Side-chain replacements in an antibody Fv designed against a bacterial 4Fe-4S ferredoxin

The target was a bacterial 4Fe-4S ferredoxin: MTKQKPKGTRKKKCIVEINREWCKGCGICIAFCPKGALTGGDDDKACWSPENCICCGACELRCPDMAIEVKQE

The starting Fv, numbered sequentially along each chain, was: VH: QVQLVQSGAEVKKPGSSVKVSCKASGGSSRYYAISWVRQAPGQGLEWMGGILPSFGLTNYAQKFQGRVTITADESTSTAYMELSSLRSEDTAVYYCARQRLYYGPGAFDYWGRGTLVTVSS VL: DIQMTQSPSTLSASVGDRVTITCRASEGIYNYLAWYQQKPGKAPKLLIYKASNLQSGVPSRFSGSRSGTEFTLTISSLQPDDFATYYCQQLYSSLYTFGGGTKVEIK

Here is the predicted structure of the unmutated complex.
Amino acid sequence: MTKQKPKGTRKKKCIVEINREWCKGCGICIAFCPKGALTGGDDDKACWSPENCICCGACELRCPDMAIEVKQE
Amino acid sequence: QVQLVQSGAEVKKPGSSVKVSCKASGGSSRYYAISWVRQAPGQGLEWMGGILPSFGLTNYAQKFQGRVTITADESTSTAYMELSSLRSEDTAVYYCARQRLYYGPGAFDYWGRGTLVTVSS
Amino acid sequence: DIQMTQSPSTLSASVGDRVTITCRASEGIYNYLAWYQQKPGKAPKLLIYKASNLQSGVPSRFSGSRSGTEFTLTISSLQPDDFATYYCQQLYSSLYTFGGGTKVEIK
Repeated sequence: MTKQKPKGTRKKKCIVEINREWCKGCGICIAFCPKGALTGGDDDKACWSPENCICCGACELRCPDMAIEVKQE
Repeated sequence: QVQLVQSGAEVKKPGSSVKVSCKASGGSSRYYAISWVRQAPGQGLEWMGGILPSFGLTNYAQKFQGRVTITADESTSTAYMELSSLRSEDTAVYYCARQRLYYGPGAFDYWGRGTLVTVSS
Repeated sequence: DIQMTQSPSTLSASVGDRVTITCRASEGIYNYLAWYQQKPGKAPKLLIYKASNLQSGVPSRFSGSRSGTEFTLTISSLQPDDFATYYCQQLYSSLYTFGGGTKVEIK
């Protein structure tokens, strides 16, 4: 039985928050996420999936409504 | 009337590059993206990537990452797609299409006629 | 990537027939699906956006519907102009994918 060793490298982590009051549902962040980590909800507003996110922060910079905050950890 | 006018057919050798143009006329908005879709003979449609010129944004399908470059010149309302390291499997019709970015990523509502690129020895 | 499985691949029908084409997504995509018609040697033409909305200029005999991850394009009474290949496309995430196509042929 092999004991799992701790990893010697840290993975970059972040939290992506979408202010649903400010978001107008344009879809730019969805269309241009390189990893498909943002998708449309049933209200046309962006929804974040952490599984595919590489924490690049680009969606925050691109949002014309200033509705996205990427909190690096 | 919205029109997307593409450059003419090209014959290329393996290992070379091709650059296809797509000039948009009629209707403009900072929220209109241009996507590139290819279709090999007798095959289906395959999205390659897109550009939103007003925001300077590009995105590429993983299959083409590293070989495709999409650019735009807003002064001429023209988008370009360049595919490098061509192989015979890249023989296809290459379409540009407009995508509206209202109410989420929109459908491709206008398409160019297509540009046939033939890659042969 | 989200896979779009389209069926049937080929369909033979007569003028006046009700034609149904199915597209199934590998995961939930809400209503982020489009339908296109393509005739030989021509570019695709948008028919339906957001699963069920008819694009301007498209005849009302075309309709789209959704049940869960299954999407249907229906032609209520097939016309000679409707013999073509039909493609679905997901627009839920940025790595857009098309179905494999359904060729509607004259019986």

All complexes were modeled, and the binding outcomes drawn from them are predictions rather than measurements.

The first step changed light-chain serine 94 to arginine, which ranked far worse. In CDR-L3, Ser94 had rested against target Ala31 and hydrogen-bonded to the Cys33 backbone. The variant could not be placed reliably, perhaps because arginine needed more room than the site offered.

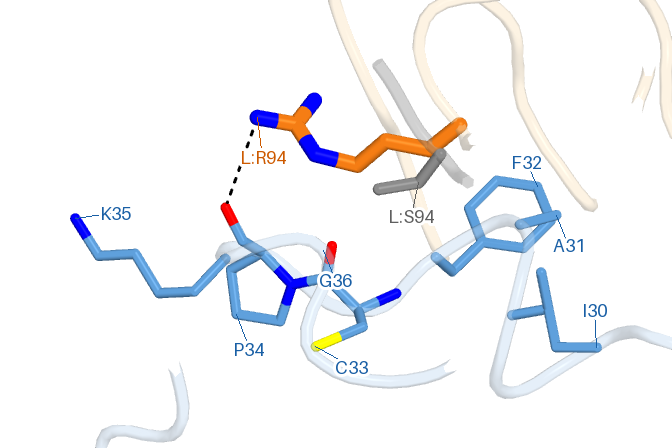
Light-chain serine 94 to arginine near target Ala31 and Cys33, with the old side chain gray, the new one orange and target residues blue. The close-ups each come from a single predicted structure, whose polar contacts are dashed; only those that persist from model to model count as bonds in the text.

Changing light-chain serine 93 to glycine was disfavored by the calculation. Ser93 had only grazed target Ile30, Gly36, Leu38 and Thr39. The variant's pose was uncertain, but losing the side chain may have loosened CDR-L3.

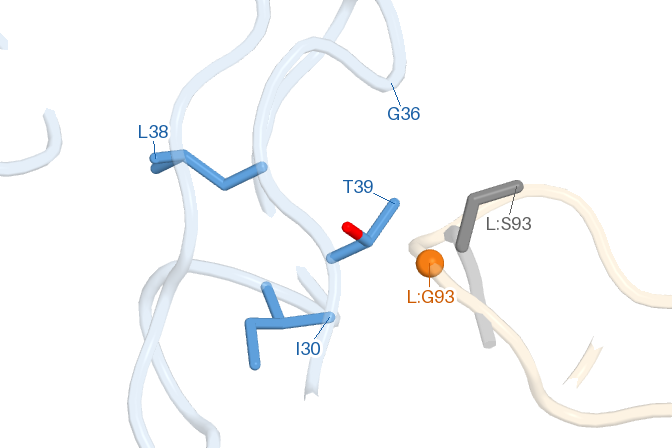
Light-chain serine 93 to glycine, with target Ile30, Gly36, Leu38 and Thr39.

Replacement of heavy-chain leucine 52 with aspartate was predicted to be severely damaging. Leu52, in CDR-H2, had packed against target Ile28 and Phe32. No dependable complex emerged; burying a charge against these hydrophobic residues was probably costly.

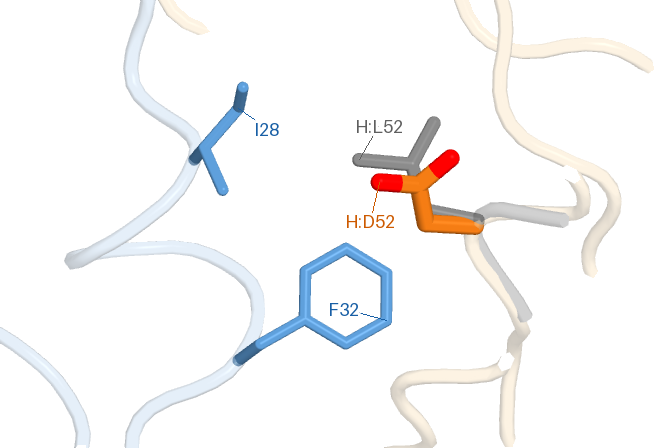
Heavy-chain leucine 52 to aspartate, laid onto the parent's pose, with target Ile28 and Phe32.

Light-chain serine 94 to threonine ranked worse and left the binding mode uncertain. Threonine retains a hydroxyl, so even one added methyl group may have crowded target Ala31 and Cys33.

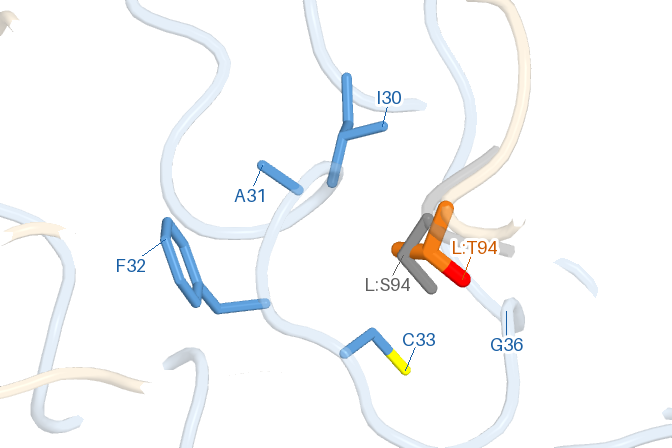
Light-chain serine 94 to threonine, with target Ile30, Ala31, Cys33 and Gly36.

Heavy-chain tyrosine 103 to aspartate was predicted to be tolerated, without benefit, and was not kept. This CDR-H3 position lost its backbone hydrogen bond to target Gly25, and Asp103 only brushed the target. New contacts may have compensated: heavy-chain Ala33 met target Phe32, while Phe55 and Gly104 formed backbone-mediated hydrogen bonds with target Arg62 and Cys26, respectively.

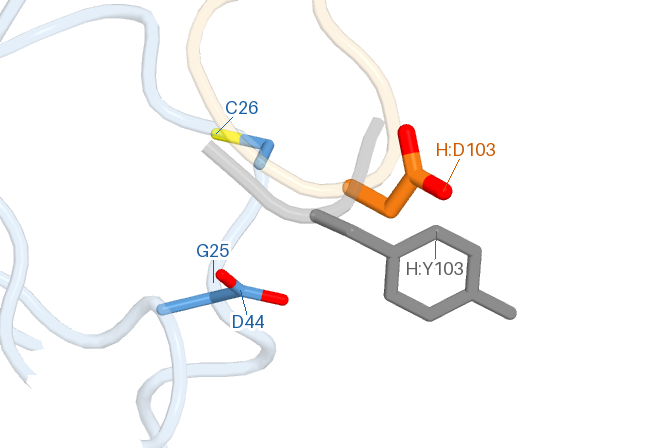
Heavy-chain tyrosine 103 to aspartate, with target Gly25, Cys26 and Asp44.

The calculation disfavored light-chain serine 94 to phenylalanine. No reliable pose was obtained, but a third larger residue ranking below serine supported the idea of limited space beside target Ala31.

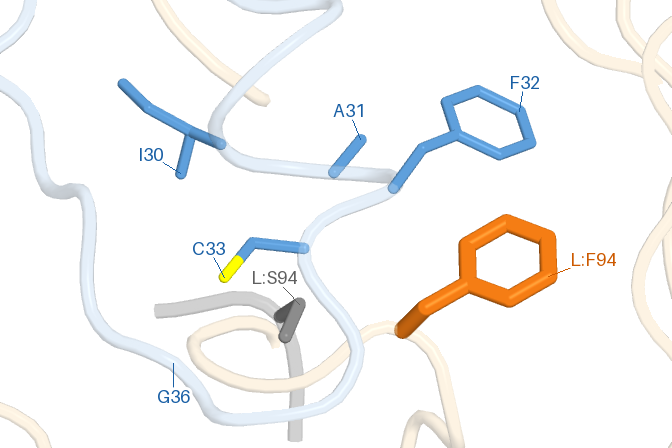
Light-chain serine 94 to phenylalanine, with target Ile30, Ala31, Cys33 and Gly36.

The next step combined heavy-chain glycine 50 to proline with leucine 101 to glycine, and ranked far worse. Gly50 had lightly contacted target Phe32, and Leu101 had packed against Ile28. Proline may have distorted CDR-H2, or glycine may have left a hydrophobic gap; the complex was poorly defined and the effects could not be separated.

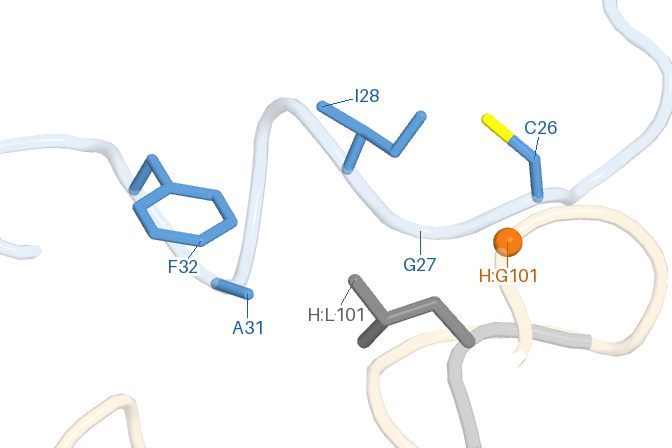
Heavy-chain leucine 101 to glycine, with target Ile28, Ala31 and Phe32.

Light-chain tyrosine 30 to phenylalanine left the ranking about level and was not adopted. Both CDR-L1 rings lay against target Gly41 and Asp42, suggesting that the hydroxyl contributed little.

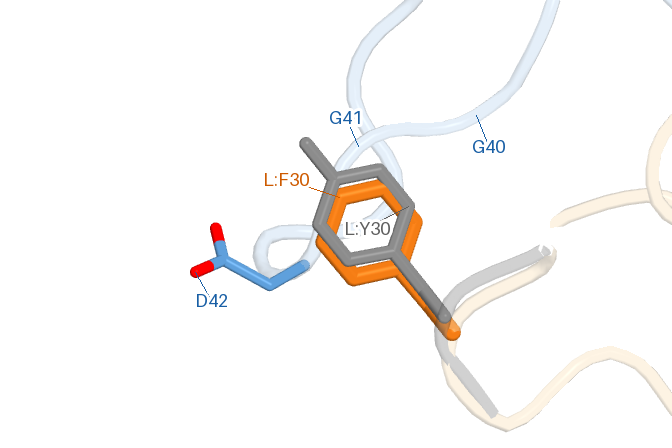
Light-chain tyrosine 30 to phenylalanine, with target Gly40, Gly41 and Asp42.

Heavy-chain tyrosine 102 to tryptophan was likewise neutral in the calculation, so the starting design remained the parent sequence. Both residues made only marginal contact with target Cys26, so the larger ring apparently found little to cover. Light-chain Tyr32 gained packing against target Gly41 but lost its hydrogen bond to Asp44.

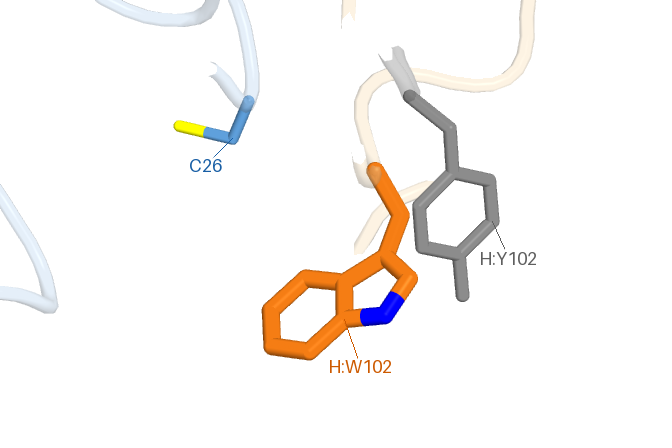
Heavy-chain tyrosine 102 to tryptophan, with target Cys26.

Light-chain serine 93 to threonine was predicted to be advantageous and entered the parent sequence. Thr93 only grazed target Gly36 and Thr39, so its own contacts did not explain the gain. Heavy-chain Ala33 and Leu101 now packed against target Phe32, and Phe55 made a backbone hydrogen bond with Arg62, although Tyr103 lost its bond to Gly25. Since glycine here had ranked worse, the branched side chain may have steadied the loop.

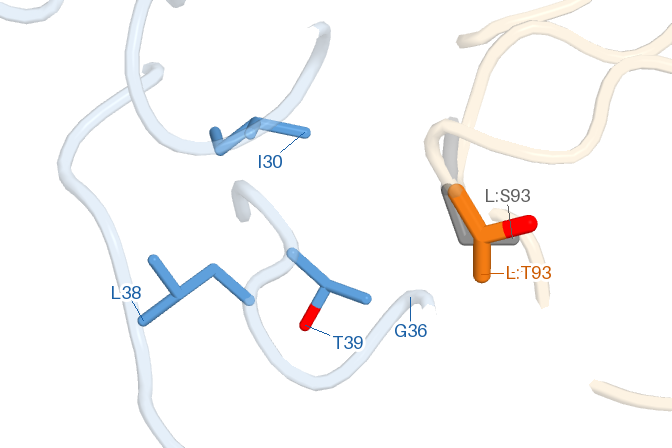
Light-chain serine 93 to threonine, with target Ile30, Gly36, Leu38 and Thr39.

Heavy-chain proline 105 to arginine ranked below this new parent. Arginine formed a salt bridge with target Asp44 but gave up proline's packing against Gly27, Ile30 and Ala31. Heavy-chain Tyr102 gained contact with target Cys26, whereas the Phe55, Leu101 and Gly104 contacts with target Arg62, Phe32 and Cys26, respectively, disappeared. The compact, rigid ring was apparently worth more than the charge pair.

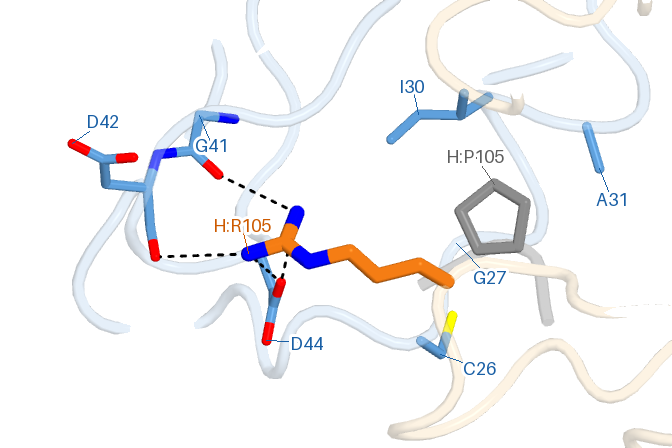
Heavy-chain proline 105 to arginine, with target Gly27, Ile30, Ala31 and Asp44.

Together, heavy-chain leucine 57 to phenylalanine and tyrosine 103 to arginine were favored by the calculation, and both were carried forward. Phe57 kept leucine's contacts with target Phe32 and Arg62 and also reached Ile28. Arg103 restored the backbone hydrogen bond to target Gly25 and lay against Asp44, without a salt bridge. Heavy-chain Phe55 lost its contacts with target Ile28 and Arg62, and Ala33 its contact with Phe32. Wider hydrophobic coverage and a positive charge near an acidic residue were both plausible benefits, but neither replacement was tested alone.

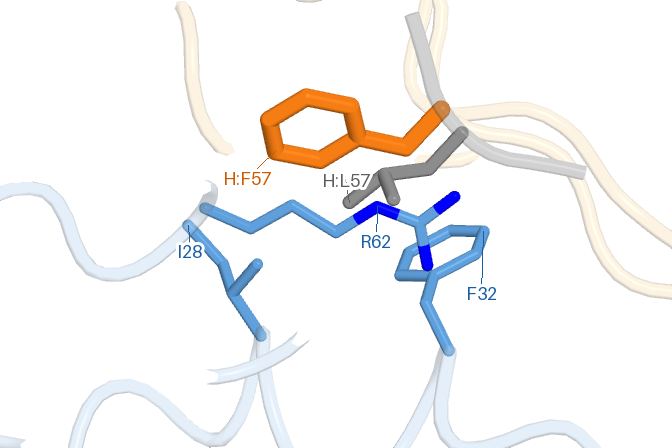
Heavy-chain leucine 57 to phenylalanine, with target Ile28, Phe32 and Arg62.

Heavy-chain arginine 30 to serine, paired with glycine 104 to serine, was predicted to be damaging. Neither residue at position 30 contacted the target consistently. Ser104 lost glycine's backbone hydrogen bond to target Gly25 and made only glancing contacts, although heavy-chain Leu101 gained packing against target Ala31. A disturbed CDR-H3 backbone was a possible cause, but the pairing left this unresolved.

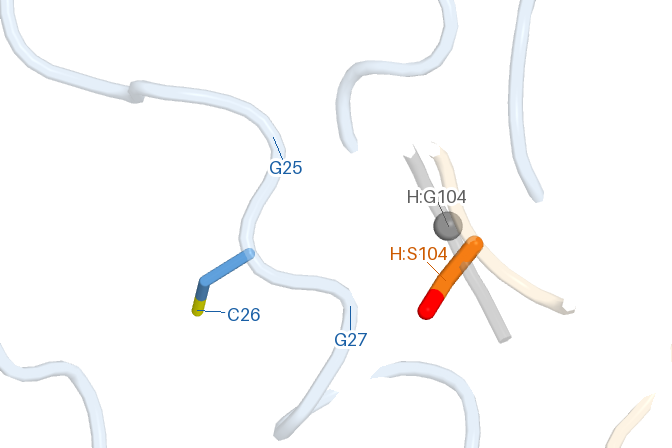
Heavy-chain glycine 104 to serine, with target Gly25, Cys26 and Gly27.

Heavy-chain leucine 52 to methionine ranked about level with the parent sequence, which was retained. Methionine packed against target Ile28 and Phe32 as leucine had, consistent with their similar size and hydrophobicity.

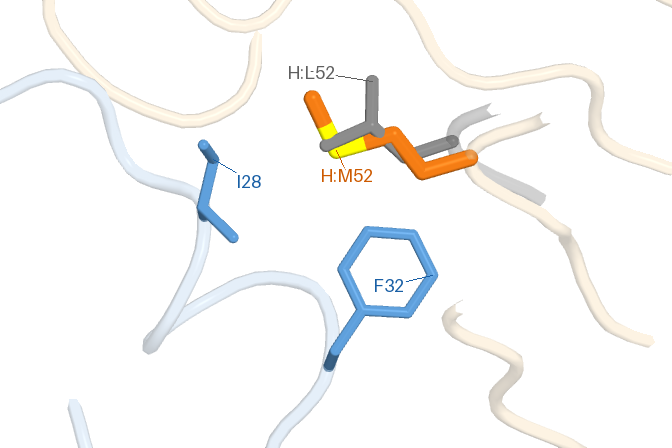
Heavy-chain leucine 52 to methionine, with target Ile28 and Phe32.

The calculation strongly favored light-chain serine 94 to glycine, which joined the parent sequence. Serine's contacts with target Ala31 and Cys33 gave way to a backbone-to-backbone hydrogen bond with Ile30. Light-chain Tyr92 gained a similar bond with target Gly40, and Tyr32 again traded its Asp44 bond for packing against Gly41. Heavy-chain Tyr31 also reached target Cys26. Removing the side chain probably let CDR-L3 settle closer, in keeping with the poorer ranking of every larger residue tried here.

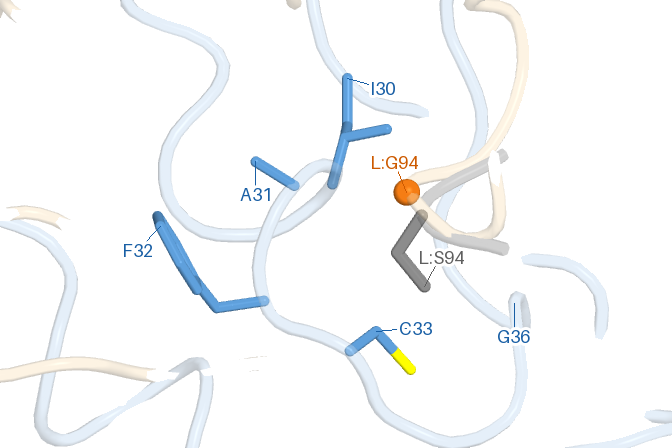
Light-chain serine 94 to glycine, with target Ile30, Ala31, Cys33 and Gly36.

Heavy-chain leucine 52 to phenylalanine ranked far worse and was discarded. The ring still packed against target Ile28 and Phe32, so the contacts did not account for the drop. Given the methionine and aspartate results, the site seemed to need a nonpolar side chain less bulky and rigid than an aromatic ring.

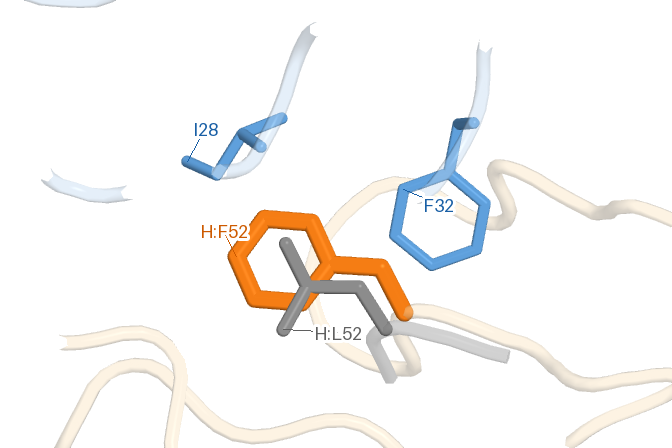
Heavy-chain leucine 52 to phenylalanine, with target Ile28 and Phe32.

The best design carried heavy-chain Phe57 and Arg103 and light-chain Thr93 and Gly94. It ranked far better than the start and had a confidently predicted interface.

Its sequence was: VH: QVQLVQSGAEVKKPGSSVKVSCKASGGSSRYYAISWVRQAPGQGLEWMGGILPSFGFTNYAQKFQGRVTITADESTSTAYMELSSLRSEDTAVYYCARQRLYRGPGAFDYWGRGTLVTVSS VL: DIQMTQSPSTLSASVGDRVTITCRASEGIYNYLAWYQQKPGKAPKLLIYKASNLQSGVPSRFSGSRSGTEFTLTISSLQPDDFATYYCQQLYTGLYTFGGGTKVEIK

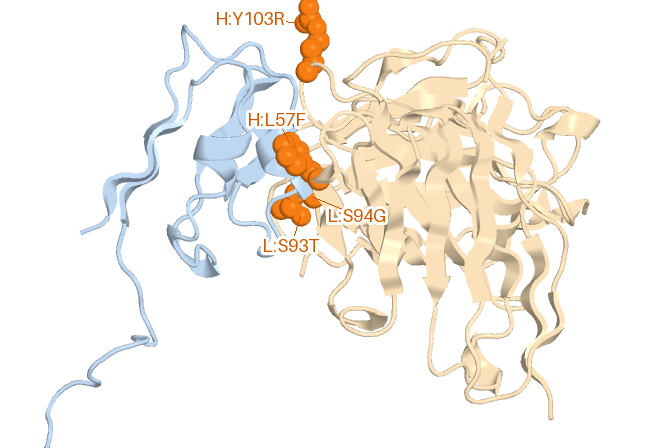
The final complex, with the target pale blue, the binder pale orange and side chains differing from the start shown as orange spheres.

Overall, the predictions favored hydrophobic coverage of target Ile28 and Phe32, with leucine or methionine at heavy-chain 52, supported by Tyr31, Phe57 and Leu101. Heavy-chain Asn59 hydrogen-bonded to the target backbone at Ala31 and Cys33, but was never varied. In CDR-H3, the favored arrangement had backbone bonds from residues 102 to 104 to target Gly25 and Cys26, and Pro105 against Ile30; Arg103 was favored only as tested, alongside Phe57. In the light chain, the predictions preferred glycine at 94, bonded to the target Ile30 backbone, and threonine at 93. Aromatic rings at light-chain 30, 32 and 92 covered target Thr39 to Asp42, while Lys50 paired with Asp44.

The calculation argued against aspartate or phenylalanine at heavy-chain 52, anything larger than serine at light-chain 94, glycine at light-chain 93, and trading heavy-chain Pro105 for a salt bridge. Heavy-chain Pro50 with Gly101, and Ser30 with Ser104, were disfavored as pairs. Close backbone approach and well-sized nonpolar side chains appeared to suit this target better than added bulk.